The binder here, a nanobody, covers a patch of the divalent-cation tolerance protein CutA where helices, strands and connecting loops meet. This surface mixes small hydrophobic side chains with aromatic rings and charged groups. All effects on binding described here are estimated from computed structures, and none has been tested experimentally.

Target sequence: MTQPTDVLVCLTTVADQQQARAIAQALLERRVAACVQIDAPIESHYCWEGRVCCEPEYRLVIKTAAGQQGRLKQTLRELHPYDVPQIVILQSVDIDPDYASWVNDQTS

Starting nanobody: QVQLVETGGGLVQPGGSLRLSCTASGFLLSDYSMNWVRQAPGKGLEWLSRITRGGFFIKYADSVKGRFTISRDNAKNTLYLQMNSLQPDDTAVYFCARLPVGPRGQVSEADSWGQGTQVTVSS

Predicted starting complex, target first:
């Protein structure tokens, strides 16, 4: 059953481009994601020990079927190089039906 | 109580091999990246290797690359270090250590380590 809201977008970040590529390949090989986009380097600004810090990171934008949410989270937790990784999952409010169908086919 | 216990040390001749084990209690090893470090007599701590929670990424110090292999068995809550081609310079107390990797990839100072296991390489 494929509906416009059946696709999830998961965001995570890593510090190393090669790690981002390795995670993307593993997610696709395990069929827990249909597509993984890796952004150009981003800046992560945060406070640490009273100082504002800025560190470069690479963001992964992961597209998957809603039914894969649990497997995706567990797989990312297993693969991720951070002990406390950013893993944020967003539900689509609307999506092209043909794209949703393709995402579901790639993750079945 | 968080506890790490290293075993498997001993006396070995140059060129020999040893396998160290580190058993964790009081926490799940699968929740943390884990590390091996050593301290030679009269010297500071030397980081040797890190393995991520699921084992997907592994890193070695240049001094041991190709000779040592880190691994983990999360079901047994145990970390391993296979040491091959040991030389007198490898004589040290070996510790497993938890060095947390923060939300932005920063590696923190060790927050847990064991008492260590002695490895002595001599003829």
């Amino acid at each position: 059953m494929t509906q416009p809201t059946d696709v999830l977008v998961c965001l995570t970040t890593v510090a190393d481009q090669q790690q981002a590529r390795a995670i993307a390949q593993a997610l696709l090989e395990r069929r827990v994601a249909a597509c993984v986009q890796i952004d150009a380097p981003i800046e992560s600004h945060y406070c640490w020990e009273g100082r504002v810090c800025c560190e470069p990171e690479y963001r992964l934008v992961i597209k998957t079927a809603a039914g894969q949410q649990g497997r995706l989270k567990q797989t990312l937790r297993e693969l991720h190089p951070y002990d406390v990784p950013q893993i944020v999952i967003l539900q689509s409010v609307d999506i092209d039906p043909d794209y949703a169908s393709w995402v579901n086919d790639q993750t079945s | 109580q968080v506890q790490l216990v290293e075993t498997g040390g001993g006396l070995v001749q140059p060129g020999g091999s040893l396998r160290l084990s580190c058993t964790a209690s009081g926490f799940l090893l699968s929740d943390y990246s884990m590390n091996w470090v050593r301290q030679a007599p009269g010297k500071g701590l030397e980081w040797l290797s890190r393995i991520t929670r699921g084992g997907f990424f592994i890193k070695y110090a240049d001094s041991v690359k190709g000779r040592f292999t880190i691994s983990r068995d999360n079901a047994k809550n145990t970390l391993y270090l296979q040491m091959n081609s040991l030389q007198p310079d490898d004589t040290a107390v070996y510790f497993c250590a938890r060095l947390p990797v923060g939300p932005r990839g920063q590696v923190s100072e060790a927050d847990s380590w064991g008492q260590g296991t002695q490895v002595t390489v001599s003829s």

Numbering runs sequentially along each chain rather than by an antibody scheme, and residues belong to the binder unless marked as the target's. At the start, CDR1 hydrogen-bonds to target D83, CDR2 lies against the helices and neighboring loop, and CDR3 stretches from that loop to the strands. Each candidate is built on the working design, the best so far, and compared with it.

## T52S/P100I/V101M/R104G

What happens when CDR2 and CDR3 change together? Beforehand, T52 rests on target P81, P100 grazes target D83, and V101 meets target Y82 and D83. R104 lies against target Y46 and forms a salt bridge with target E57.

The modelled interface improves greatly, and this becomes the working design. I100 reaches target W48, M101 adds a backbone hydrogen bond with target V84, and the G104 backbone bonds to target Y46. Q106 picks up target C53 and E55, while S52 makes only light contact. A better-seated CDR3 may outweigh the lost salt bridge, though no single substitution can take the credit.

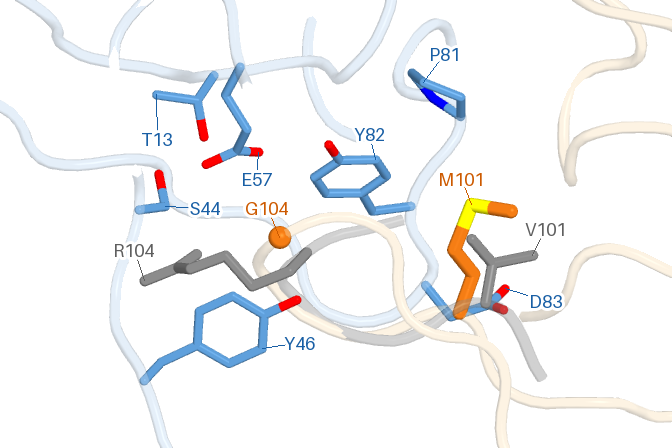
V101M and R104G near target Y46, E57, Y82 and D83, with old side chains gray, new ones orange and target residues blue. In every panel, a dashed line is a polar contact in that particular model; the description keeps to bonds found in a majority of the models.

## L99V

Does a shorter side chain suit position 99 in CDR3, where leucine only brushes target D83?

The candidate ranks worse and is dropped. Valine keeps the light contact and CDR3 gains hydrogen bonds, but CDR2 loses contacts with target A26, E78 and Y82. Leucine may help position the loops indirectly.

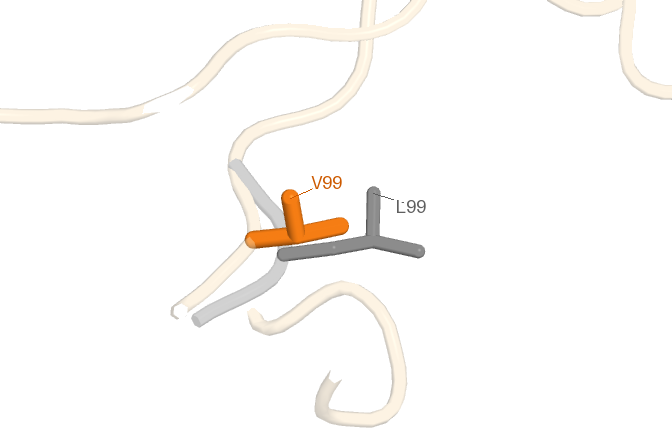
L99V, with no target residue close enough to draw.

## F57L

Can leucine stand in for F57, whose CDR2 ring lies across target Q19, A22, I23, L79 and P81?

The substitution is predicted to impair binding severely, so F57 stays. Leucine loses target A22 and L79, and elsewhere an S33 hydrogen bond and the I100 contact with target W48 disappear. Both side chains are hydrophobic, but the broad ring probably fills this patch more completely.

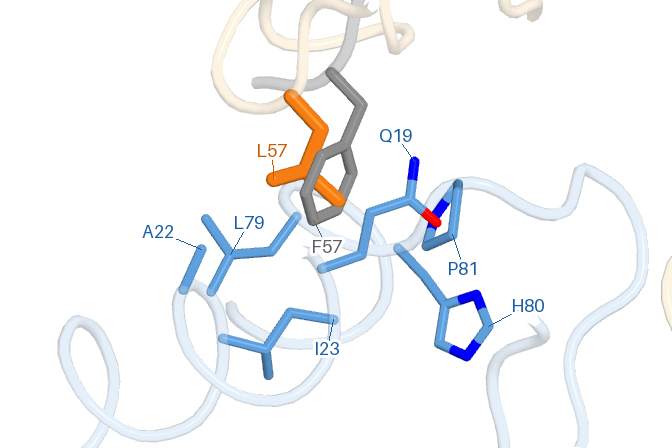
F57L beside target Q19, A22, I23, L79 and P81.

## G104N

What does an amide side chain do at CDR3 position 104, where glycine bonds to target Y46 through its backbone?

The ranking is essentially unchanged, and glycine remains. Asparagine leans on target Y46 and hydrogen-bonds to target E57, but I100 and P103 both lose their packing against target W48. The gains and losses appear to cancel.

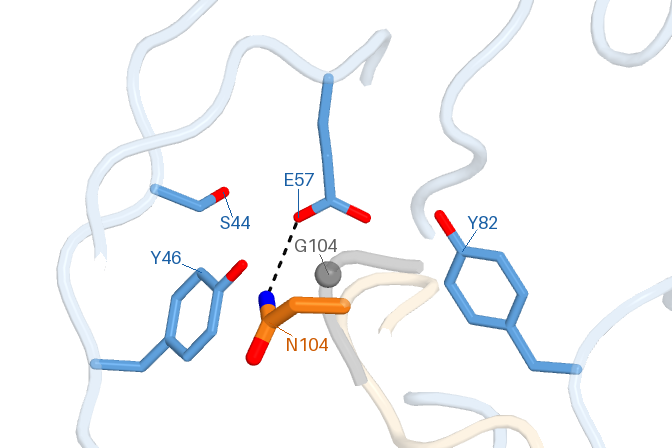
G104N with target S44, Y46, E57 and Y82.

## L29F

Does a ring matter at CDR1 position 29, where leucine has no steady contact with the target?

The calculation favors it, and L29F joins the working design. Phenylalanine makes no steady target contact either, and R53 and G54 each give up some contact. An effect on the shape of CDR1 is possible, but the contacts do not explain the gain.

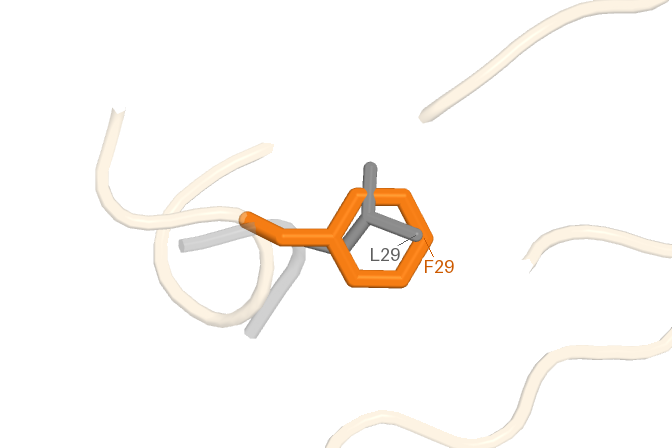
L29F, with no target residue near enough to show.

## F56G

What follows from removing the F56 side chain, which in CDR2 covers target A22, I23, A26 and L79?

The modelled interface deteriorates sharply, and F56 is retained. Glycine forms a backbone hydrogen bond with target E78, and R50 gains a salt bridge with target D83, but R53 and F57 lose contacts. New polar links seem a poor exchange for burying a hydrophobic helical surface.

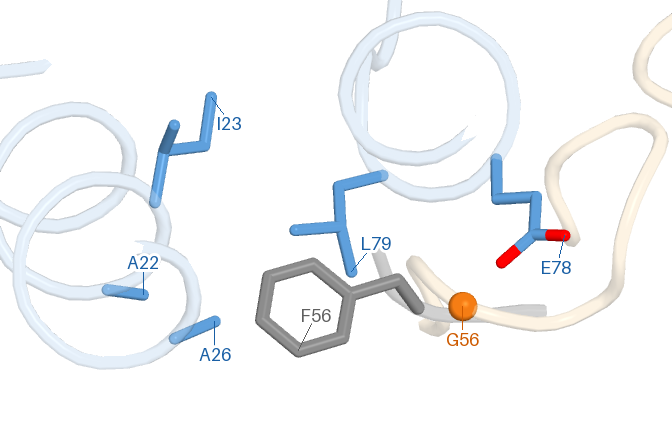
F56G beside target A22, I23, A26, E78 and L79.

## R53D

How does a charge reversal in CDR2 fare? R53 hydrogen-bonds to the backbone of target R77, Y82 and D83 and lies against target R77 and E78, its positive charge close to that of target R77.

The change is expected to reduce affinity greatly and is not kept. Aspartate forms a salt bridge with target R77 but loses the bonds to the backbone. Arginine's long reach and hydrogen-bond donors probably count for more than the nearby like charge.

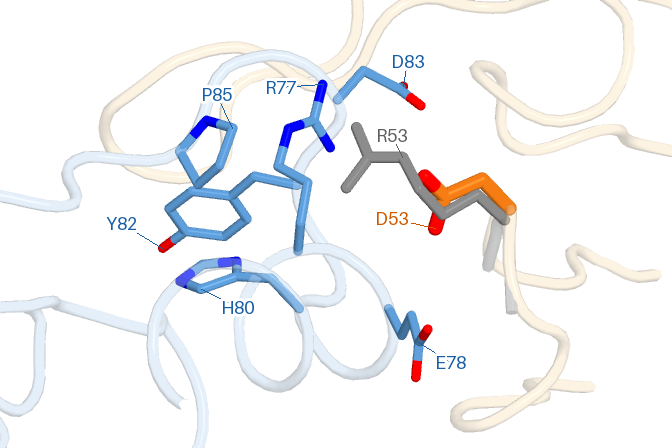
R53D among target R77, E78, Y82 and D83.

## D31S/S52T/M101V/D111E

What if positions 52 and 101 revert while two aspartates change? D31 skims target R77 and D83, S52 skims target L79 through P81, M101 engages target Y82 through V84, and D111 has no steady partner.

The candidate ranks about level, leaving the working design unchanged. T52 settles on target P81, V101 keeps methionine's contacts, and S31 and E111 add nothing new. Gains around target D83 may offset losses at target W48, L79 and Y82.

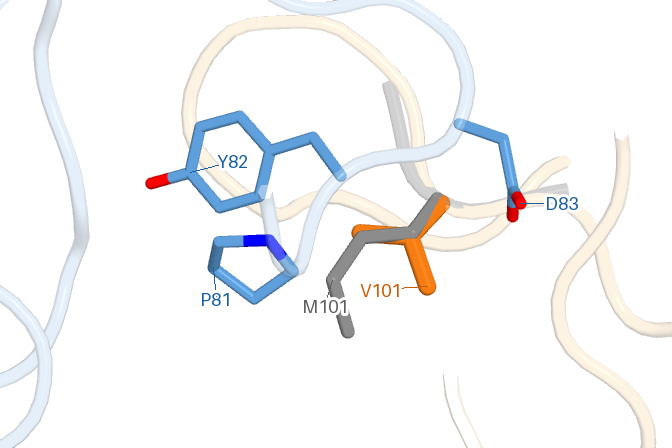
M101V next to target P81, Y82 and D83.

## G105Y

How does tyrosine fare at CDR3 position 105, where glycine lightly touches target Y46 and Y82?

It is disfavored by the calculation, so glycine stays. The ring reaches target A15, D16, Q19 and Y82, with a hydrogen bond to target Q19. However, F56 loses target I23, P103 loses target V84, and G104 loses its bond to target Y46. Accommodating the bulk probably shifts the loop.

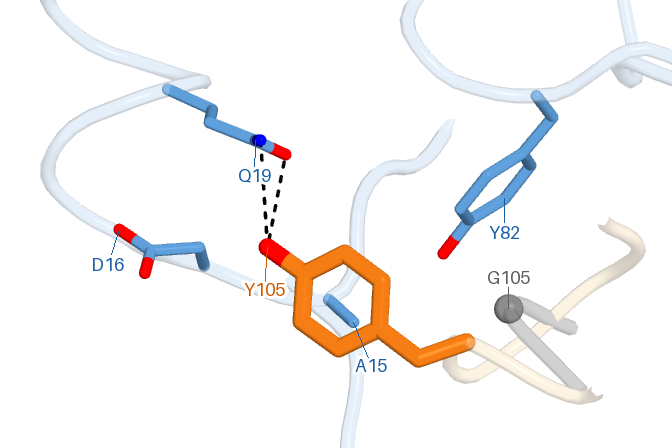
G105Y with target A15, D16, Q19 and Y82.

## D31N

Does the charge matter on D31, a CDR1 residue at the fringe of target R77 and D83?

Predicted binding hardly moves, and D31 is kept. Asparagine makes the same faint contacts, although F56 loses target I23. The negative charge appears to contribute little.

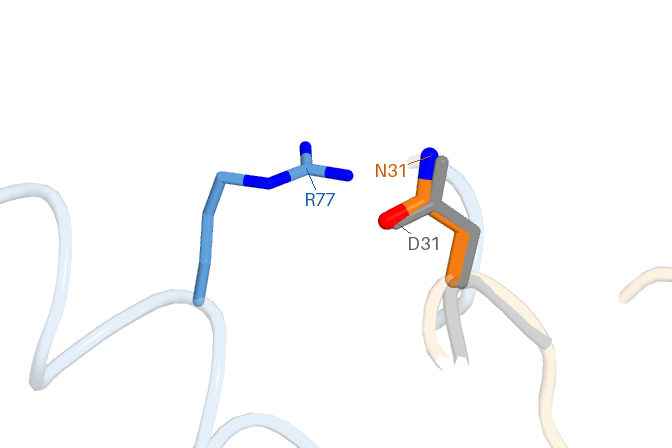
D31N near target R77.

## F56L/G104E/Q106L/S108M

What comes of changing both ends of the interface? F56 covers the target's helices, G104 bonds to target Y46, and S108 brushes target W48 and E49. Q106 lies against target Y46, W48, C53 and E55, hydrogen-bonding to the last.

This candidate ranks far worse and is discarded. The model cannot place it reliably, so there are no new contacts to interpret. Losing the ring or putting glutamate near target E57 could contribute, but the causes cannot be separated.

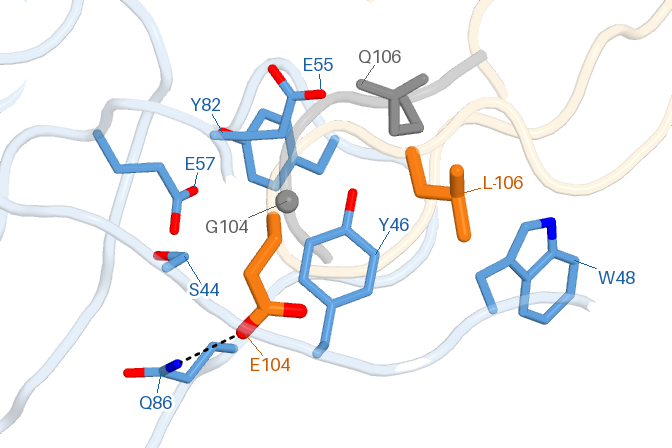
G104E and Q106L with target Y46, W48, E55 and E57.

## F56L/M101Q/Q106H/V107E

How does F56L fare in different company? Along with F56 on the helices, this set replaces M101 on target Y82 through V84, Q106 on the strands, and V107 at the edge of target W48.

Binding is predicted to suffer greatly, and the set is rejected. L56 holds only target L79 and H106 only target W48. Q101 preserves methionine's contacts, while E107 has no steady partner. Thinner coverage of both helices and strands is a likely cause.

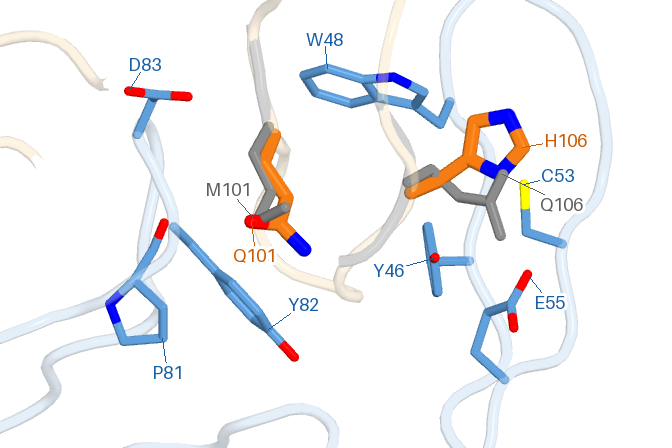
Q106H and M101Q with target W48, C53, E55, Y82 and D83.

## G105L

Can leucine, smaller than tyrosine, replace G105 in its glancing contact with target Y46 and Y82?

The modelled interface deteriorates, and glycine again remains. Leucine reaches target A15, but P103 trades target V84 for target Y46, and Q106 loses packing against target E55. Tyrosine produces the same P103 shift, suggesting that bulk here disturbs how CDR3 sits.

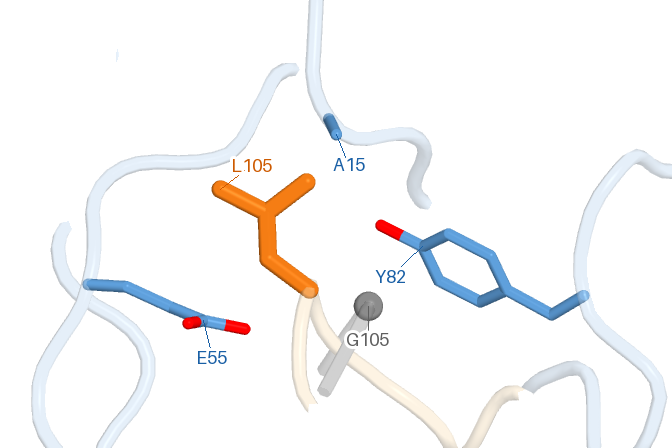
G105L near target A15, E55 and Y82.

## M101V

What does restoring valine alone do? M101 rests against target Y82 and pairs its backbone with target D83 and V84.

The calculation has no clear preference, so methionine stays. Valine reproduces these contacts, suggesting that the position works largely through its backbone. Methionine is therefore unlikely to explain the first candidate's gain.

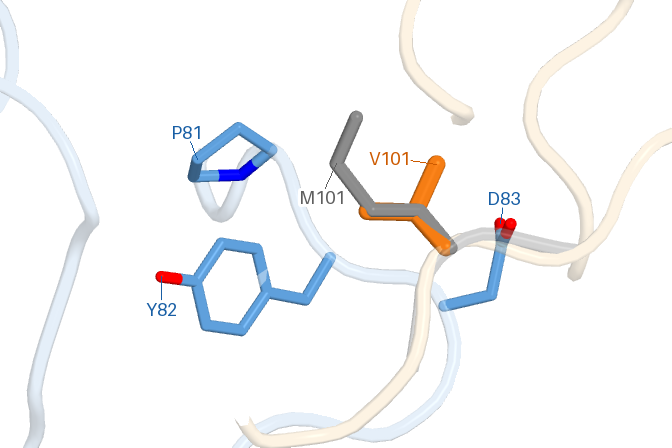
M101V beside target P81, Y82 and D83.

## D31S/S52R/R53L/S108Y

Can arginine move from position 53 to 52 while two peripheral residues change? R53 bonds to the backbone of target R77, Y82 and D83, whereas D31, S52 and S108 touch the target only lightly.

The combination is strongly disfavored and set aside. No dependable bound arrangement emerges. Losing the R53 hydrogen bonds would fit the R53D result, though the other substitutions may share responsibility.

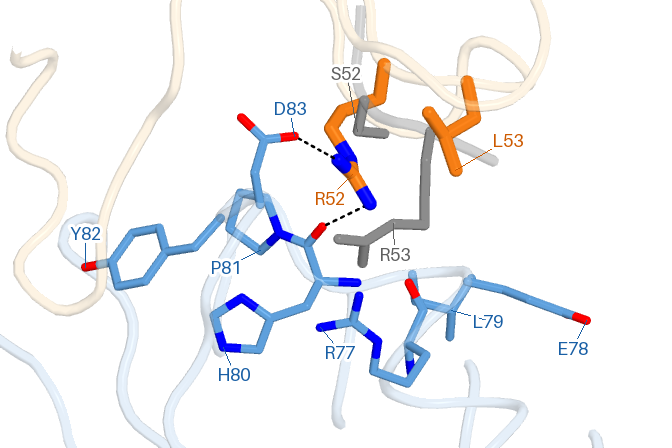
S52R and R53L along target R77 through D83.

## S33M/R53H/S108W/E109R

What happens when all three CDRs change? S33 hydrogen-bonds to target D83, R53 to the target's backbone there and nearby, and both S108 and E109 graze target E49.

A large drop in affinity is expected, and the working design stands. The binder's placement is too uncertain to read contacts from. Methionine lacks serine's hydroxyl and histidine lacks arginine's reach, so disruption around target D83 is plausible, though neither substitution is tested alone.

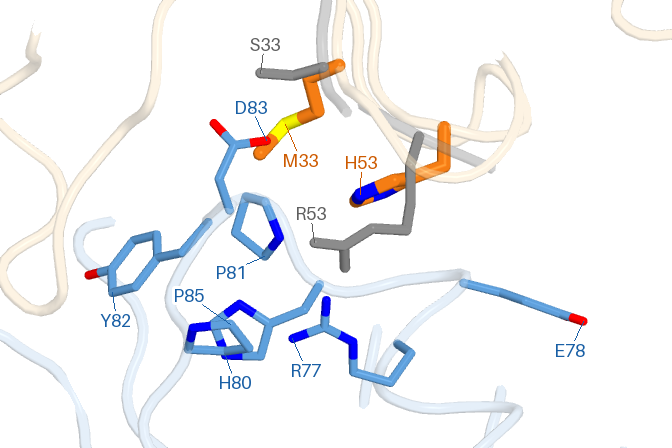
R53H and S33M with target R77, E78, Y82 and D83.

## M101R/G102L/G104F/V107W

How does CDR3 respond to larger side chains? M101 follows target Y82 through V84, G102 skims target W48, Y82 and V84, G104 bonds to target Y46, and V107 brushes target W48.

The candidate ranks much worse and is not adopted. R101 keeps the backbone bonds, L102 meets target W48 and V84, F104 meets target S44 and Y46, and W107 stays peripheral. Despite gains around target D83, I100 and P103 lose target W48, and Q106 loses target C53. The added bulk may displace existing packing.

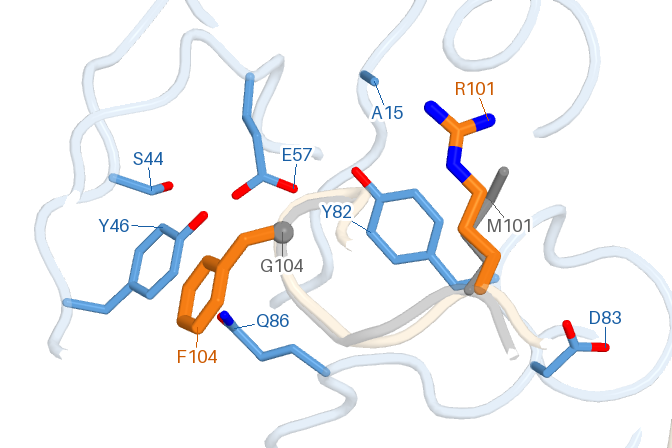
M101R and G104F with target S44, Y46, Y82 and D83.

## What the target wants

The best design carries L29F/T52S/P100I/V101M/R104G. It ranks far better than the start, and its interface is predicted with confidence.

Final nanobody: QVQLVETGGGLVQPGGSLRLSCTASGFLFSDYSMNWVRQAPGKGLEWLSRISRGGFFIKYADSVKGRFTISRDNAKNTLYLQMNSLQPDDTAVYFCARLIMGPGGQVSEADSWGQGTQVTVSS

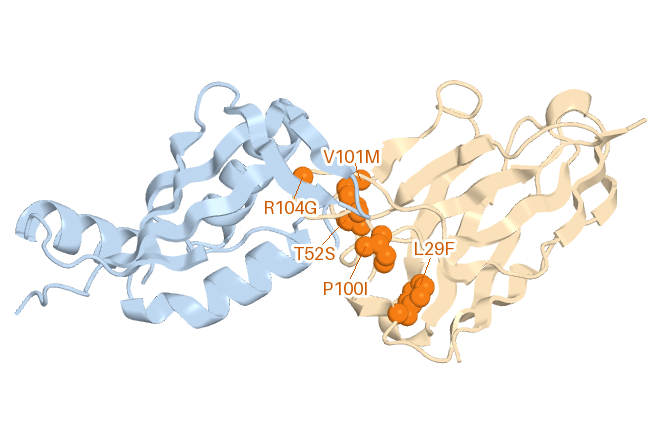
The final complex, with the target pale blue, the binder pale orange and side chains that differ from the start as orange spheres.

On the target's helices, the predictions favor broad hydrophobic rings, supplied by F56 and F57. Around target D83, they favor hydrogen bonds from the long R53 side chain, the small polar S33 and the backbone of position 101, where methionine and valine serve about equally.

Toward the strands, the favored design sets hydrophobic I100 and P103 against target W48 and polar Q106 against target E55. Position 104 accepts glycine or asparagine, while 105 does best as glycine among the residues tried. F29 is favored without any steady target contact.

The calculations argue against shrinking the CDR2 rings, replacing R53, shortening L99 or crowding CDR3 with bulky residues. On this surface, a new contact seldom appears to repay the loss of established packing and hydrogen bonds.